The starting design is a nanobody set against an immunity protein 35 domain-containing protein from Streptosporangiales, meeting it mainly through CDR2, CDR3 and one face of its framework.

Target: MDIKHARTLAERYLTENSPPSRPTALFEDDLVEDHGWCFVFPWNTARYVETRNMADIIGPGFGPIVVVKKSGETWMMSGFPPPEQQLSAYAASHGISDEGGA

Starting design: QVQLQESGGGLVQAGGSLRLSCAASGRTSSISLYGWYRQAPGKEREFVATITNRGRTNYADSVKGRFTISRDNAKNTVYLQMNSLKPEDTAVYYCAAARALYIWLLLGNGGGGYYWGQGTQVTVSS

This is the structural model for those sequences.
Amino acid sequence: MDIKHARTLAERYLTENSPPSRPTALFEDDLVEDHGWCFVFPWNTARYVETRNMADIIGPGFGPIVVVKKSGETWMMSGFPPPEQQLSAYAASHGISDEGGA
Amino acid sequence: QVQLQESGGGLVQAGGSLRLSCAASGRTSSISLYGWYRQAPGKEREFVATITNRGRTNYADSVKGRFTISRDNAKNTVYLQMNSLKPEDTAVYYCAAARALYIWLLLGNGGGGYYWGQGTQVTVSS
Repeated sequence: MDIKHARTLAERYLTENSPPSRPTALFEDDLVEDHGWCFVFPWNTARYVETRNMADIIGPGFGPIVVVKKSGETWMMSGFPPPEQQLSAYAASHGISDEGGA
Repeated sequence: QVQLQESGGGLVQAGGSLRLSCAASGRTSSISLYGWYRQAPGKEREFVATITNRGRTNYADSVKGRFTISRDNAKNTVYLQMNSLKPEDTAVYYCAAARALYIWLLLGNGGGGYYWGQGTQVTVSS
């Protein structure tokens, strides 16, 4: 799937999993990471995405949103362990080879 | 693992211009976003400008039309061109860098999602 379709899935996931009282948003597509088998979408409060002021950040218990290219499975990383470890663990448990599909 | 060093600050008359530079070194290939923040005495550090690796920019409303962020990928250097300077622009200006996976994480150098420089003083006299 392409990044535009994946972004739609990520936005829906974010809306469905965010309290209405605290608007949230994805960052611009320039900041999306393509890991071959998935896209990774950074997000935070709509205010932080707009203002970029550090006082507007929420965390640490939340991580970026992953969209799996083949299945469309969408999930939010935890704030811990580091994002690279979370991606590697998912890939190993789902029989996904290294980045680049080899 | 990323080091940032600012330069180009100084004293300038109101209406004048300065260009700040931020030289990045270390493992810079993973950095997705560079930015400038500033902190005036007695105030919190505030956003000035950001630029992504693909050149998308964002500016604080207070600097739009006067400041321009840019980068030179060959030199691993980010610039802030500051025109039409006002006394309220007086602050310590900090270069910041972040990897996309960490941009939303906790504040702080090296551990919380952003790397920070030591800062460069800009003073605008009336």

Numbering runs sequentially along each chain, without an antibody scheme. CDR2 sits beside the target's acidic E28 and D30, and CDR3 spreads from target F27 and P42 to F62, P83 and E84. Framework Y37 and F47 rest on the target stretch from T51 to M54. Every structure and outcome here reflects a prediction model's reading of the interface, not an experiment.

The first candidate combines T52R, N58Q and A100H. Binder T52 hydrogen-bonds to target D30, N58 grazes target E28 and R52, and A100 lies against target L31 and E33. The result is a large predicted loss, with no reliable pose. Crowding by the larger arginine and histidine is one possible cause.

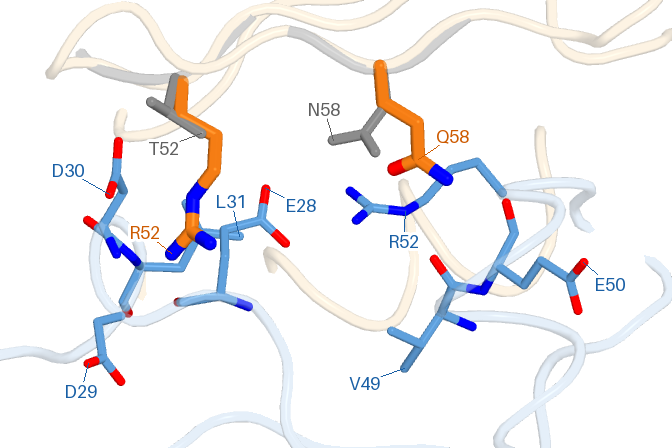
T52R and N58Q overlaid on the starting pose near target E28, D30 and R52, with old side chains gray, new ones orange and target residues blue. The close-ups each come from a single predicted structure, whose polar contacts are dashed; the text goes by what most predictions agree on, which may be fewer bonds.

R99F, L101D and Y102F change three CDR3 residues that meet target E84, through a salt bridge, packing and a hydrogen bond respectively. This candidate ranks far worse and cannot be placed with confidence. Removing the glutamate's polar partners while adding a nearby negative charge is probably unfavorable.

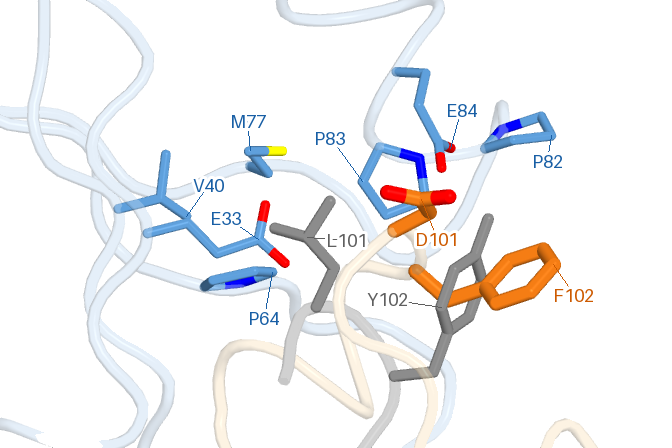
L101D and Y102F overlaid on the starting pose near target E33, V40, P83 and E84.

G108L adds a side chain at a CDR3 position with no lasting target contact. The ranking is essentially unchanged. Leucine finds no steady partner either, and the starting design remains the current lead.

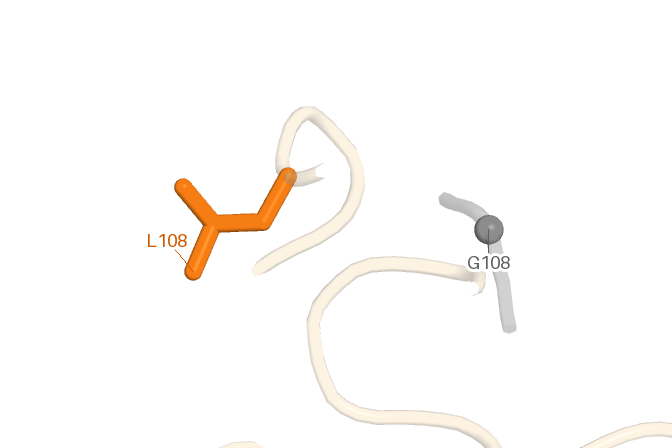
G108L, with no target residue close enough to draw.

N58H replaces the CDR2 asparagine that skims target E28 and R52. The modelled interface improves, and this becomes the current lead. Histidine lies against target E50 and R52 and hydrogen-bonds to the E50 backbone, suggesting that its polar ring fills a gap asparagine leaves open.

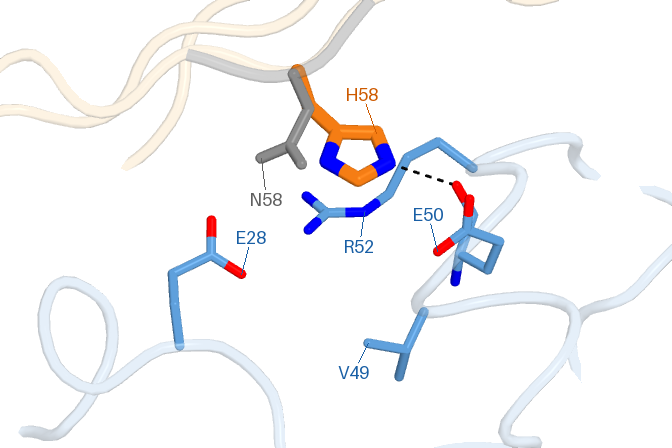
N58H beside target E28, E50 and R52.

T52V and Y102H alter binder residues that hydrogen-bond to target D30 and E84, respectively. The pair ranks worse. Valine still touches target D30 and L31, and histidine target P83, but both bonds disappear, along with two made by the framework. Hydroxyl groups seem to suit these carboxylates.

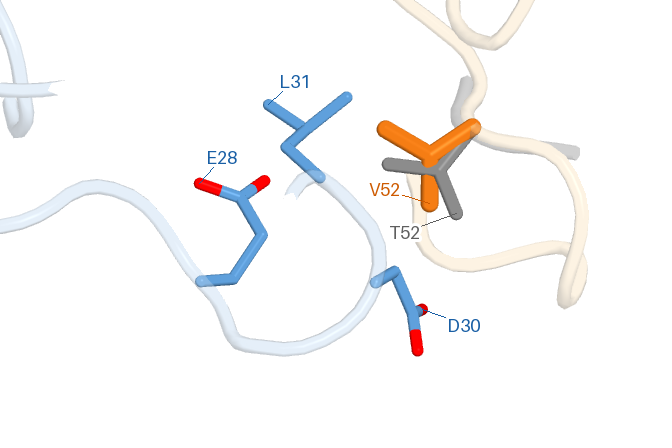
T52V beside target E28, D30 and L31.

Next come R56S, W104Q and L105N. Binder R56 forms a salt bridge with target D30, W104 covers target F62 to P64 and G79, and L105 brushes target P60 and G79. This is a predicted gain, and all three are carried forward. Serine hydrogen-bonds to target D30, while glutamine and asparagine bond to the backbones of target W43 and G79. Satisfying exposed backbone groups may help, though no single mutation can take the credit.

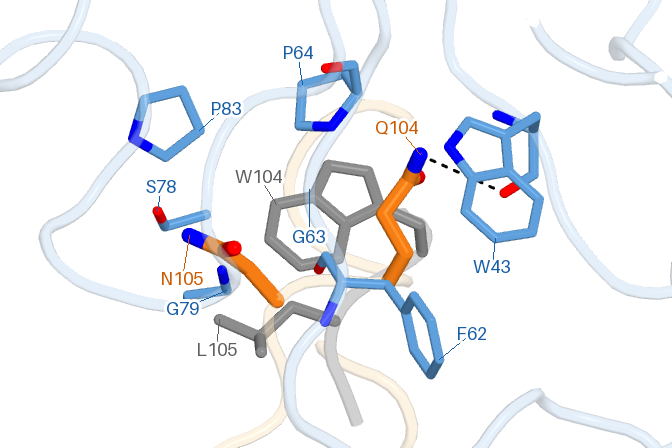
W104Q and L105N among target W43, F62, P64 and G79.

S56D and Y114S replace the serine bonded to target D30 and a CDR3 tyrosine that bonds to target Y48 and touches M54. The modelled interface deteriorates sharply. Aspartate puts a like charge beside target D30, and binder S114 holds no steady contact, so repulsion and lost packing may both contribute.

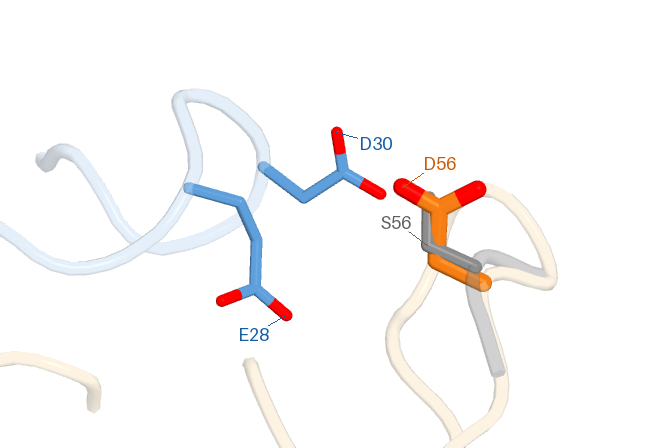
S56D beside target E28 and D30.

A100F enlarges the CDR3 alanine now resting on target L31 and P42. This single mutation ranks far worse. The ring reaches target F27 and L31 but no longer touches P42. The contacts alone explain little, although the site may simply be too tight for a ring.

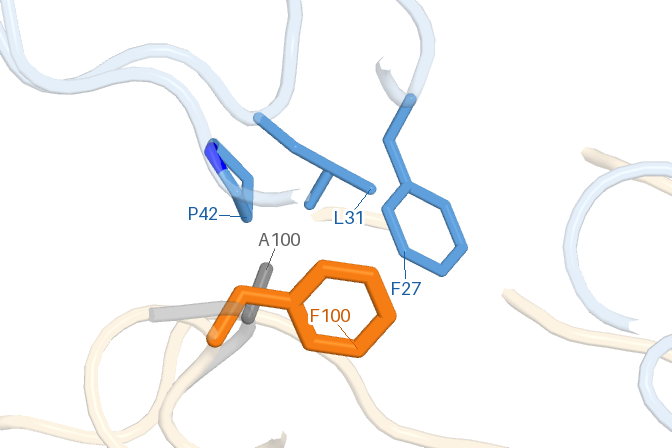
A100F among target F27, L31 and P42.

A100G trims that same alanine, together with N109T, at a position without a steady partner, and Y114S, which removes the tyrosine at target Y48 and M54. A predicted loss follows. The binder shifts: threonine reaches target I57, glycine only grazes target E33, and serine disengages. Lost packing or a looser loop could be responsible.

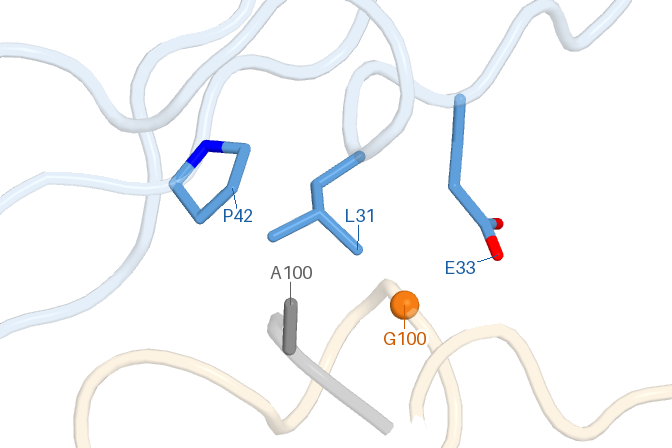
A100G near target L31, E33 and P42.

In CDR3, I103L and L107P change an isoleucine touching target Y48 and a leucine skimming target G79 and F80. The candidate ranks better and becomes the current lead. Binder L103 settles against target F27 and P42, its backbone hydrogen-bonding to target N44, while proline has no stable contact. Leucine's shape may fit this nonpolar patch better, or proline may steady the loop.

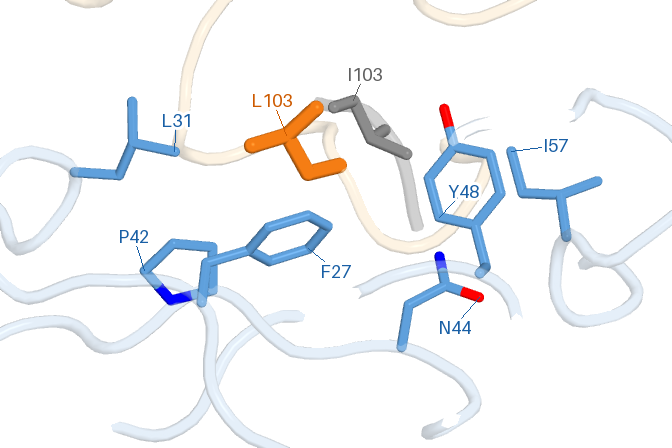
I103L among target F27, P42, N44 and Y48.

Y102V and L103V shorten the tyrosine at target P83 and E84 and the leucine at target F27 and P42. The predicted loss is large. The pose moves, binder V102 loses its partners, and framework bonds to target R52 and N53 vanish. Since binder V103 still reaches the nonpolar patch, the missing tyrosine may matter more.

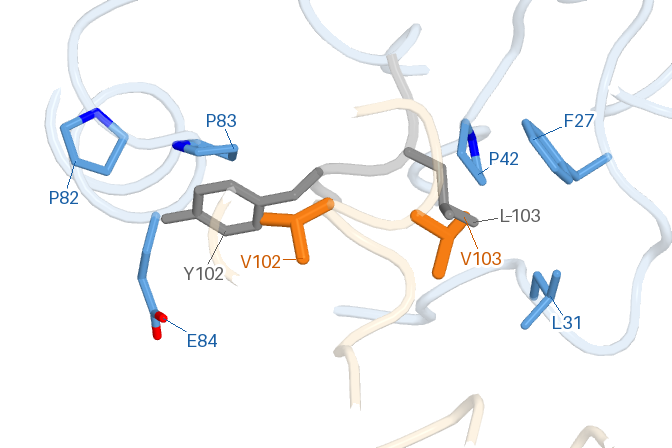
Y102V and L103V near target F27, P42, P83 and E84.

S56H and N105R replace the serine bonded to target D30 and the asparagine now bonded to the backbone of target I58. The modelled interface deteriorates. Histidine touches target D30 without hydrogen bonds, and arginine bonds to the target G79 backbone instead. Shorter polar side chains may have the more suitable reach.

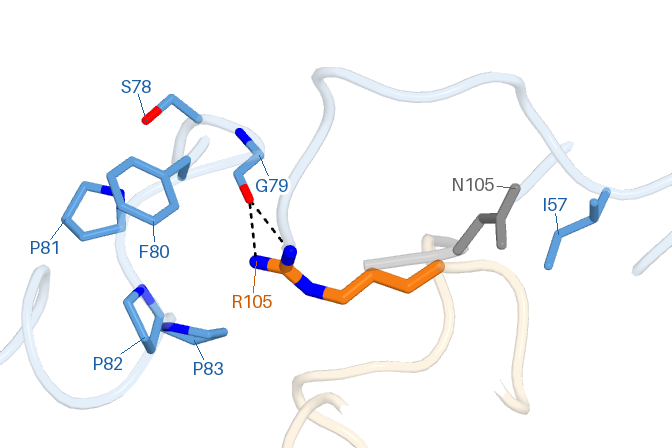
N105R near target I57, G79 and F80.

S32Y, A100Y and Q104V arrive together. CDR1's S32 brushes target L31 and E33, binder A100 lies against both, and Q104 bonds to the target W43 backbone. The candidate ranks far worse, with no dependable pose. Bulk at position 100 is a plausible cause given A100F, but the other mutations may contribute.

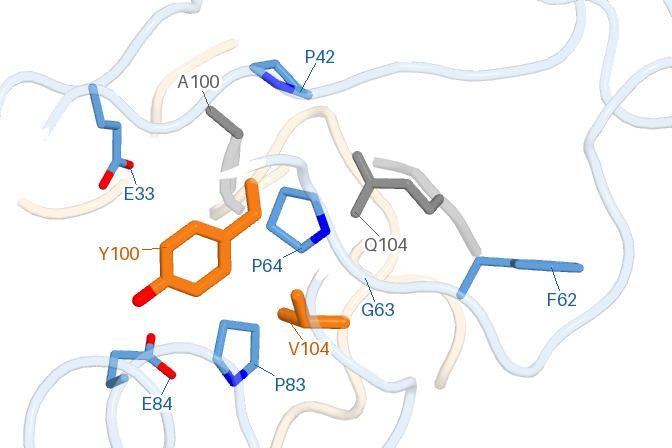
A100Y and Q104V overlaid on the current lead's pose near target E33, P42 and F62.

Q104G alone removes the side chain that bonds to target W43 and lies along F62 to P64. It brings a predicted loss. Glycine only brushes target N44 and I57 to P60, suggesting that glutamine's bond, its packing or both are useful.

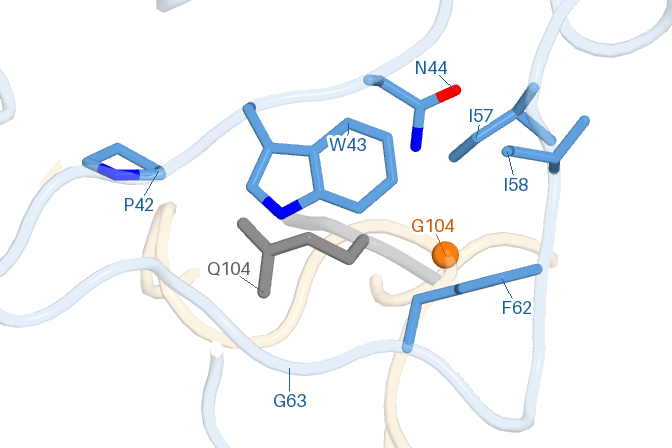
Q104G near target W43, N44, I58 and F62.

H58N and L103I restore two starting residues, replacing the histidine at target E50 and R52 and the leucine at target F27, P42 and N44. The modelled interface deteriorates greatly. Asparagine bonds to target E28 instead, and isoleucine keeps only target F27. Losing the bonds to target E50 and N44 probably contributes.

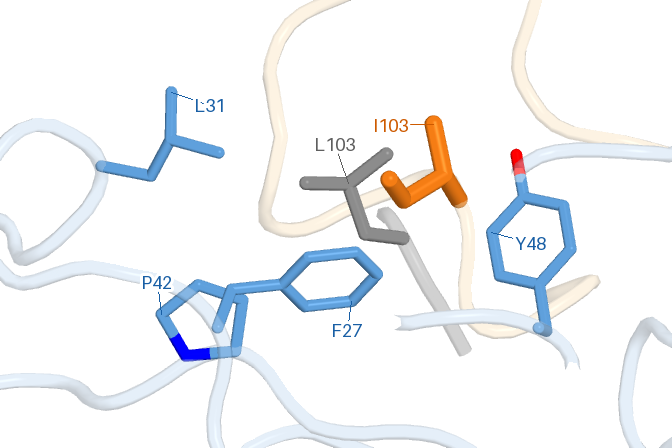
L103I among target F27, L31, P42 and Y48.

S32T and Q104I change the serine skimming target L31 and E33 and the glutamine bonded to target W43. This pair ranks far worse. Threonine stays peripheral, while isoleucine touches target W43, I58, F62 and G63 without the hydrogen bond. Nonpolar packing apparently cannot replace the amide.

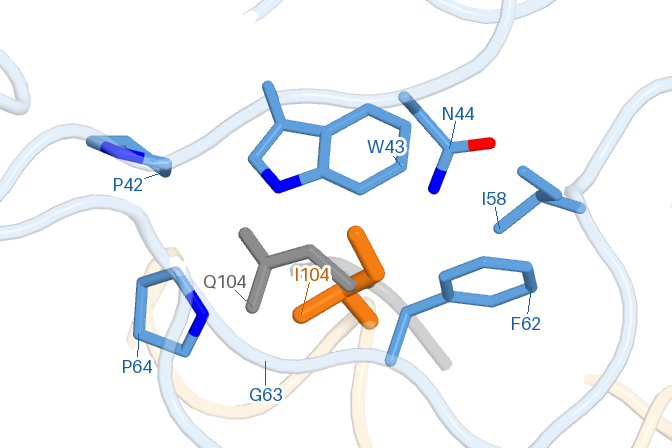
Q104I among target W43, I58, F62 and G63.

Y102P, L103D and N105R alter CDR3 residues that hydrogen-bond to target E84, N44 and I58, respectively. The outcome is a large predicted loss, and the binder's placement is uncertain. A charge facing the nonpolar patch and a proline replacing the tyrosine are both plausible causes.

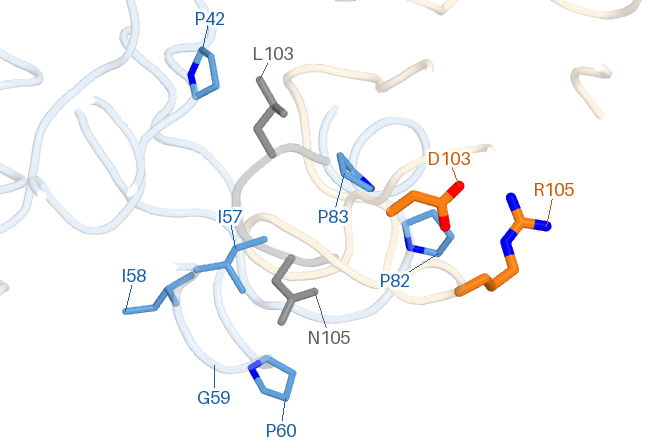
L103D and N105R overlaid on the current lead's pose near target P42, I57, I58 and P83.

The best design overall carries N58H, R56S, W104Q, L105N, I103L and L107P. It ranks far better than the start, and its interface is predicted with confidence.

Final design: QVQLQESGGGLVQAGGSLRLSCAASGRTSSISLYGWYRQAPGKEREFVATITNRGSTHYADSVKGRFTISRDNAKNTVYLQMNSLKPEDTAVYYCAAARALYLQNLPGNGGGGYYWGQGTQVTVSS

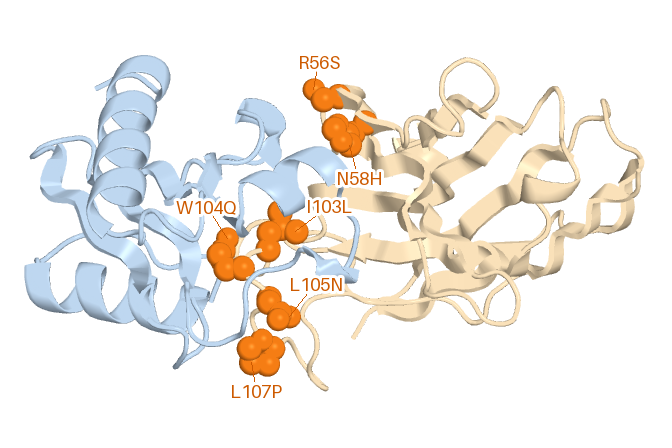
The final complex, with the target pale blue, the binder pale orange and side chains that differ from the start as orange spheres.

The predictions favor a binder that pairs well-placed hydrogen bonds with close nonpolar packing. In CDR2, that means small hydroxyl side chains at 52 and 56 for target D30, and histidine at 58 for target E50 and R52. In CDR3, they favor alanine at 100, tyrosine at 102 for target P83 and E84, leucine at 103 for target F27 and P42, and amides at 104 and 105 for the target backbone. Binder R99, L101, Y114 and the framework aromatics complete the modelled interface. Only the preferences at 58, 100 and 104 have support from single mutations, so the others are less certain. The predictions discourage a ring at 100, acidic residues at 56, 101 or 103, glycine or a nonpolar side chain at 104, and removal of the tyrosines at 102 and 114.